Engineer: A methionine sits near one end of a long, largely hydrophobic site on the target, a MerR family transcriptional regulator from Bacteroidota.

The target sequence is: MSTTYIKITDFCGSHGIETTYVERLQDYGLISLHDREFIQHEELPRVEKIIRLNREMDINFEGIDVILNLLERIEKLDTDVQKLRNRLNLYE

The starting two-helix minibinder is: MSKEERRIKRLEERFKRGAAFFKPALKKLEEDLEILEELKENAKNEEDREELEELIEEYEELLEDFKKVAKSLKKKFEKKIKKEKKKLKS

Analyst: All structures and binding effects here are model predictions, not experimental findings. That methionine is target Met57, and the site runs on through Ile67, Ile74 and Leu77 to Leu88. Each mutant carries swaps in the binder and is compared with the reference, the best design so far.

Engineer: What do Leu29Ile and Phe66Met do?

Analyst: This mutant ranks better and becomes the reference. Position 29 still rests on target Ile74, while Met66 keeps target Leu70 and Ile74 but gives up Leu71. The contacts don't explain the gain.

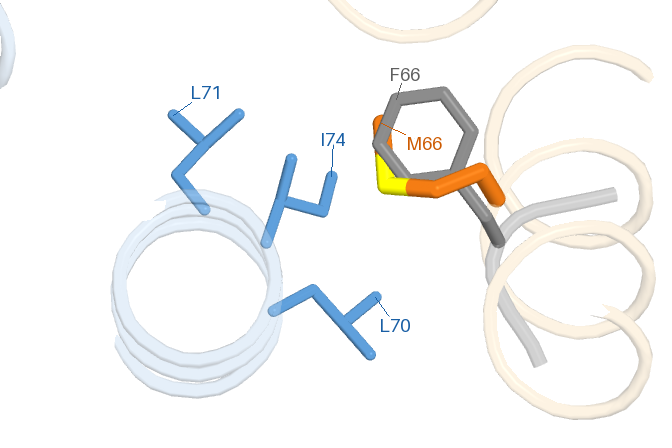
Phe66Met is shown with the old side chain gray, the new one orange, and target Leu70, Leu71 and Ile74 blue. Here and below, any dashes link polar atoms that lie close in one sampled model; the description keeps to bonds found in a majority of the models.

Engineer: And Ile35Tyr, Glu58Met and Leu62Trp?

Analyst: They are predicted to diminish binding sharply, so they are dropped. Tyr35 adds a hydrogen bond to target Arg85, but Met58 only grazes target Leu77, Trp62 loses target Leu70, and binder Lys28 loses its salt bridge to target Glu75. The bulky rings may unseat the helices.

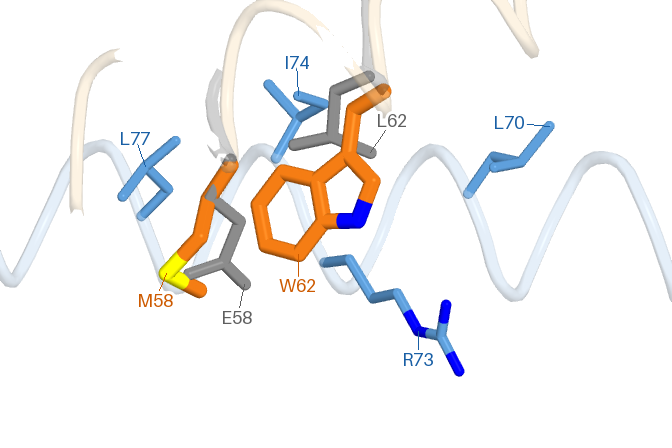
Leu62Trp and Glu58Met appear with target Leu70, Arg73, Ile74 and Leu77.

Engineer: What about Arg17Asp with Val69Ile?

Analyst: The rank hardly moves, and the reference stays. Asp17 trades a salt bridge with target Glu56 for like-charge proximity, perhaps offset by its backbone hydrogen bond to target Arg52. Position 69 keeps target Ile67.

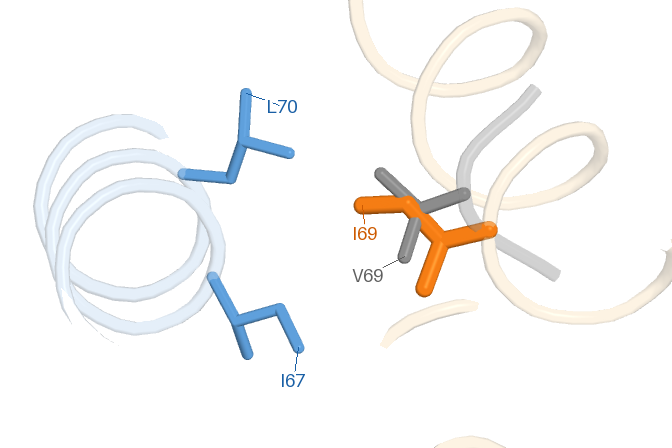
Val69Ile appears with target Ile67 and Leu70.

Engineer: How do Arg17His, Ala25Leu, Glu58Phe and Leu62Trp fare?

Analyst: They rank worse and are discarded. Leu25 settles against target Leu71, Phe58 keeps target Leu77, and Trp62 hydrogen-bonds to the backbone of target Leu70. However, the salt bridge to target Glu56 goes, and binder Phe22 leaves target Ile67.

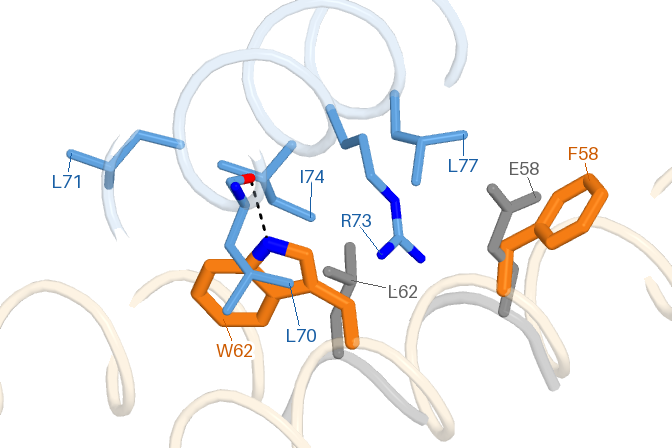
Leu62Trp and Glu58Phe are drawn with target Leu70, Arg73, Ile74 and Leu77.

Engineer: And Arg14Gln, Ala25Val and Leu73Val?

Analyst: These are predicted to boost binding and carry forward. Val25 nestles against target Leu71, which alanine hardly reaches, and Val73 keeps target Ile59. Binder Phe21 shifts from target Leu71 to Ile67. Better hydrophobic packing may outweigh losing Arg14's polar links to target Glu56 and Asp58.

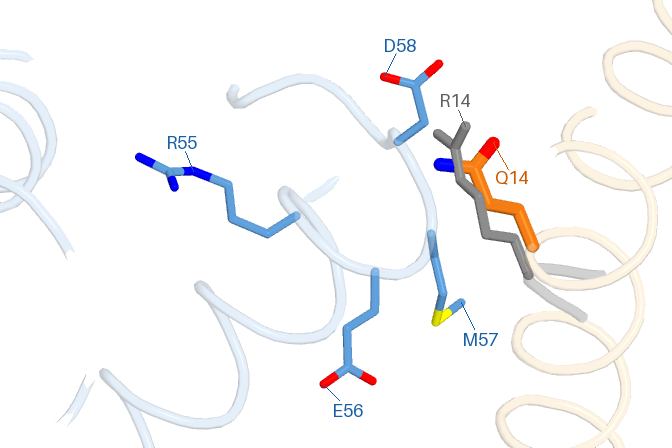
Arg14Gln appears with target Arg55, Glu56, Met57 and Asp58.

Engineer: What comes of Gly18Ala with Tyr59Ile?

Analyst: The pair ranks better and joins the reference. Ala18 presses on target Met57, which glycine only skims, and alanine also favors a helix. Ile59 keeps target Leu77 but loses Val81 and the hydrogen bond to Asp78's backbone. Either swap could be responsible.

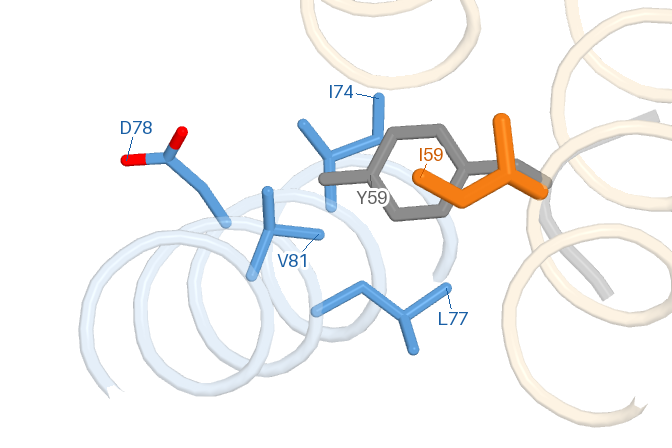
Tyr59Ile is shown with target Ile74, Leu77, Asp78 and Val81.

Engineer: How about Lys28Leu, Glu50Lys, Leu52Ile and Glu60Lys?

Analyst: Predicted binding is about level, so none is kept. Leu28 replaces a salt bridge to target Asp78 with packing, and position 52 moves from target Leu84 to Leu88. Neither new lysine makes steady target contact.

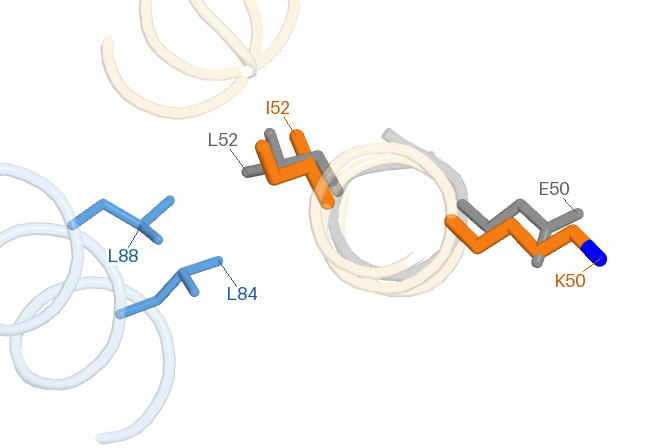
Leu52Ile and Glu50Lys appear with target Leu84 and Leu88.

Engineer: And Glu58Met, Ile59Ala, Asp65Glu and Lys80Tyr?

Analyst: They rank about the same, leaving the reference in place. Glu65 gains a salt bridge to target Arg73 while Tyr80 forfeits one to target Asp58, possibly an even trade. Ala59 still reaches target Leu77, which Met58 merely brushes.

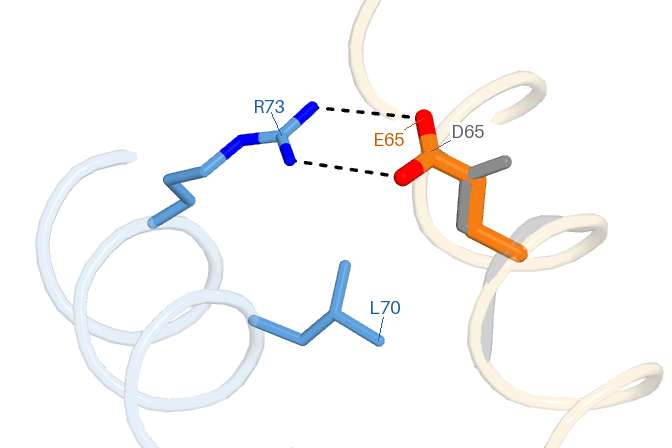
Asp65Glu is drawn with target Leu70 and Arg73.

Engineer: What do Phe21Leu, Leu52Arg, Phe77Lys and Lys80Pro do?

Analyst: That mutant ranks far worse and is set aside. No reliable complex is predicted, so its contacts are unknown. Plausible causes include removing Phe21's ring from target Leu53, Met57 and Ile67, placing charge against target Leu84, and putting proline in a helix.

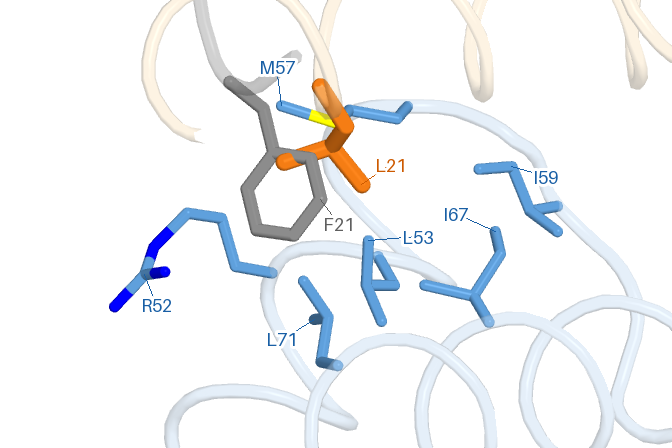
Phe21Leu appears with target Leu53, Met57, Ile59 and Ile67.

Engineer: And Leu11Ala, Leu39Phe and Glu53Lys?

Analyst: They are predicted to diminish binding, so the reference holds. Phe39 meets target Arg85 and Leu88 as leucine does, and the other swaps lie off the interface. Binder Glu51 loses its packing against target Leu84, but contacts form elsewhere, leaving the cause unclear.

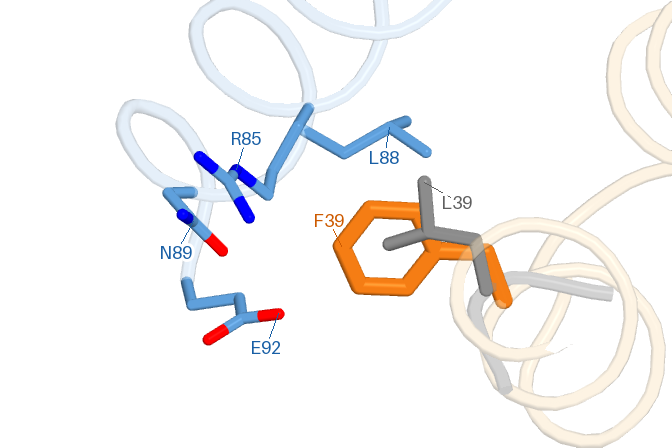
Leu39Phe is shown with target Arg85, Leu88, Asn89 and Glu92.

Engineer: What about Phe22Tyr with Glu51Arg?

Analyst: The pair ranks worse and is dropped. Tyr22 loses target Ile67, perhaps because its hydroxyl suits that greasy spot poorly. Arg51 loosens from target Leu84 and loses the salt bridge to target Arg87, whose charge it now shares.

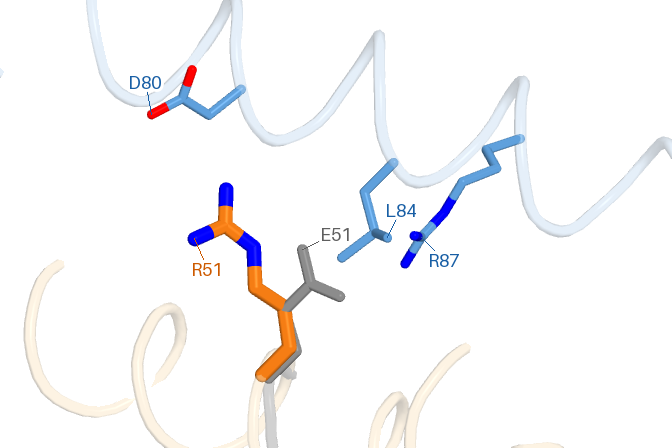
Glu51Arg appears with target Asp80, Leu84 and Arg87.

Engineer: How do Arg17Leu, Lys28Phe, Ile59Ala and Phe77Gln fare?

Analyst: Together they are predicted to boost binding, making a new reference. Phe28 gives up a salt bridge to lie across target Ile74 and Asp78. Gln77 hydrogen-bonds to the backbone of target Met57, where phenylalanine makes little contact. Leu17 and Ala59 retain target Glu56 and Leu77, respectively. The added packing and hydrogen bond may both help.

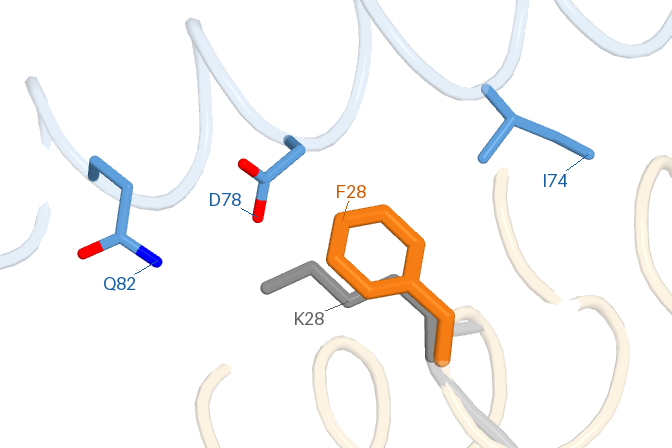
Lys28Phe is drawn with target Ile74, Asp78 and Gln82.

Engineer: And Ala18Tyr, Ile35Met, Leu36Trp and Asp65Trp?

Analyst: They rank far worse and are discarded. The binder has no trustworthy placement. In the reference these positions touch target Met57, Leu70, Val81 and Arg85, so the large rings may simply lack room.

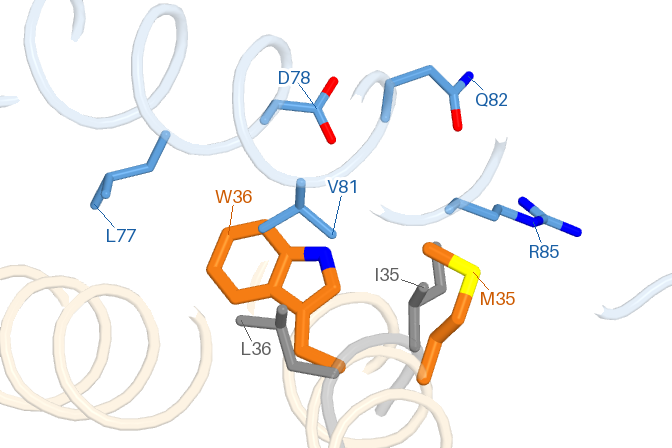
Leu36Trp and Ile35Met appear with target Asp78, Val81 and Arg85.

Engineer: What comes of Leu17Phe, Ala18Val and Ile29Trp?

Analyst: Binding is predicted to diminish greatly, and the reference stands. Phe17 adds target Met57, which Val18 retains, and Trp29 adds target Leu77. Yet binder Phe28 loses target Ile74 and Asp78, suggesting that tryptophan crowds its neighbor out.

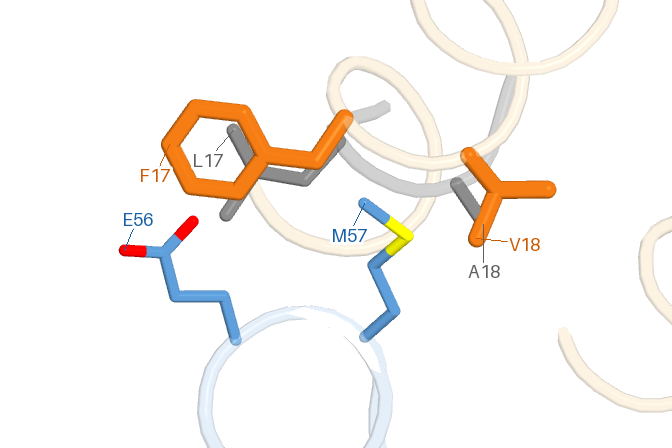
Leu17Phe and Ala18Val are shown with target Glu56 and Met57.

Engineer: How about Ala19Lys, Asp32Asn, Ile35Thr and Asp65Leu?

Analyst: The rank is essentially unchanged, so none carries forward. Asn32 turns a like-charge encounter with target Asp78 into a hydrogen bond but loses Val81, and Thr35 loses target Arg85. Leu65 keeps target Leu70, while Lys19 has no steady target partner.

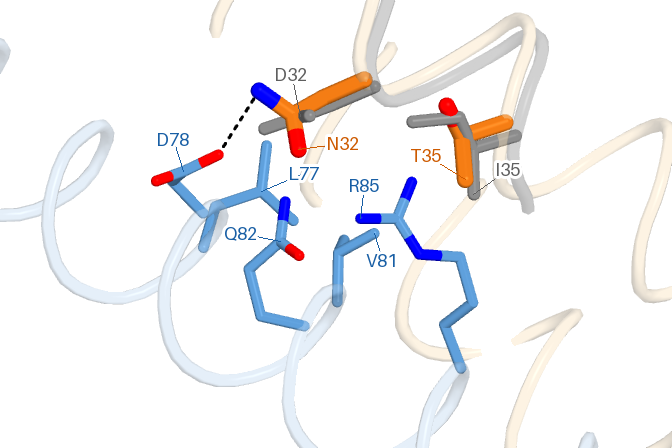
Asp32Asn and Ile35Thr appear with target Asp78, Val81 and Arg85.

Engineer: And Asp32Asn and Asp65Leu with Met66Phe?

Analyst: This roughly ties with the reference, which stays. Asn32 bonds to target Asp78 while retaining Val81, Leu65 keeps target Leu70, and Phe66 adds target Ile74. Binder Lys44 loses its hydrogen bond to the backbone of target Tyr91, which may offset those gains.

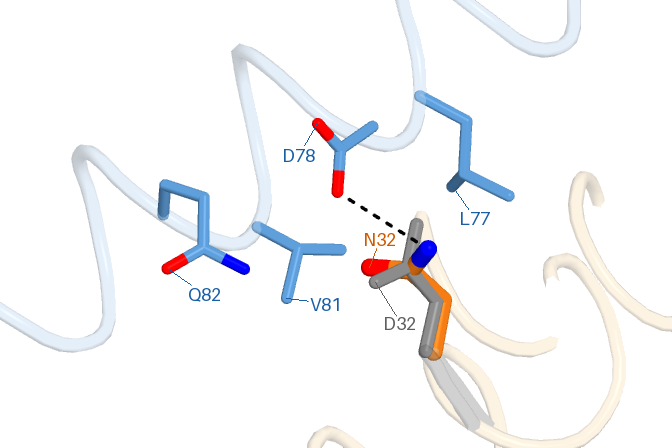
Asp32Asn is drawn with target Leu77, Asp78, Val81 and Gln82.

Engineer: What do Ile29Leu and Lys89Ala do?

Analyst: They leave predicted binding about the same and are not kept. Either side chain at 29 rests on target Ile74, and position 89 lies off the interface.

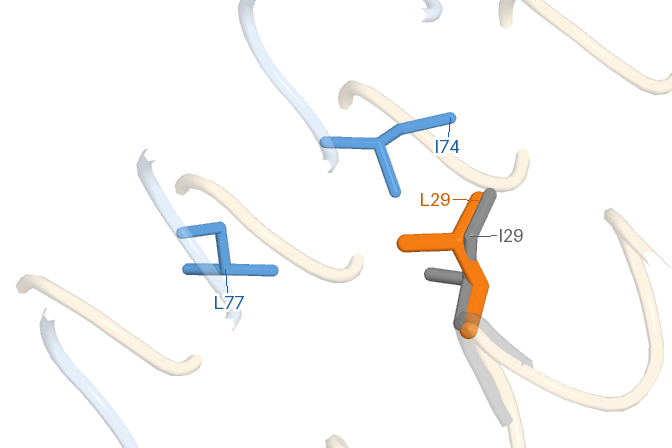
Ile29Leu appears with target Ile74 and Leu77.

Engineer: Which design is best overall?

Analyst: The standing reference, which ranks far better than the start and has a confidently predicted interface. It carries Arg14Gln, Arg17Leu, Gly18Ala, Ala25Val, Lys28Phe, Leu29Ile, Tyr59Ala, Phe66Met, Leu73Val and Phe77Gln.

Its sequence is: MSKEERRIKRLEEQFKLAAAFFKPVLKFIEEDLEILEELKENAKNEEDREELEELIEEAEELLEDMKKVAKSVKKKQEKKIKKEKKKLKS

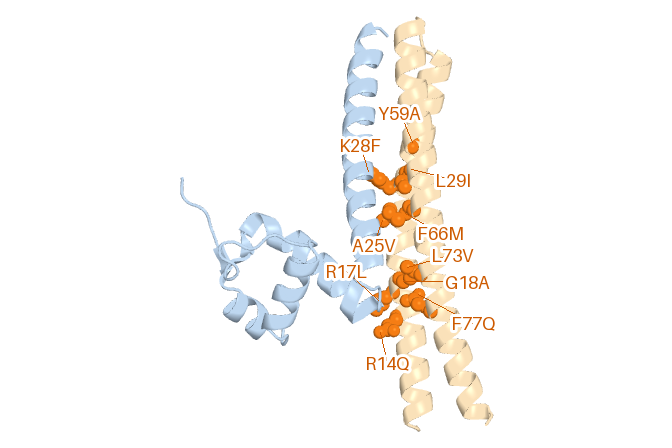
The final complex has the target pale blue and the binder pale orange, with side chains that differ from the start as orange spheres.

Engineer: So what does this target want from a binder?

Analyst: The predictions favor closely fitted hydrophobic side chains along both helices, though no mutant isolates a single swap. Binder Ala18, Phe21 and Phe22 cover target Leu53, Met57 and Ile67. Binder Val25, Phe28, Ile29, Leu62 and Met66 cover the patch around target Leu70, Leu71 and Ile74, and alanine at 59 suffices against target Leu77. Aliphatic residues at binder 35, 36, 39 and 52 continue over target Val81, Leu84 and Leu88.

At the edges, the favored design has polar partners: binder Gln77 for the backbone of target Met57, and binder Glu51 for target Arg87. The predictions argue against tryptophan at binder 29, 36, 62 or 65, and against combinations that shrink Phe21, add a hydroxyl to Phe22, reverse Glu51's charge or put proline in a helix.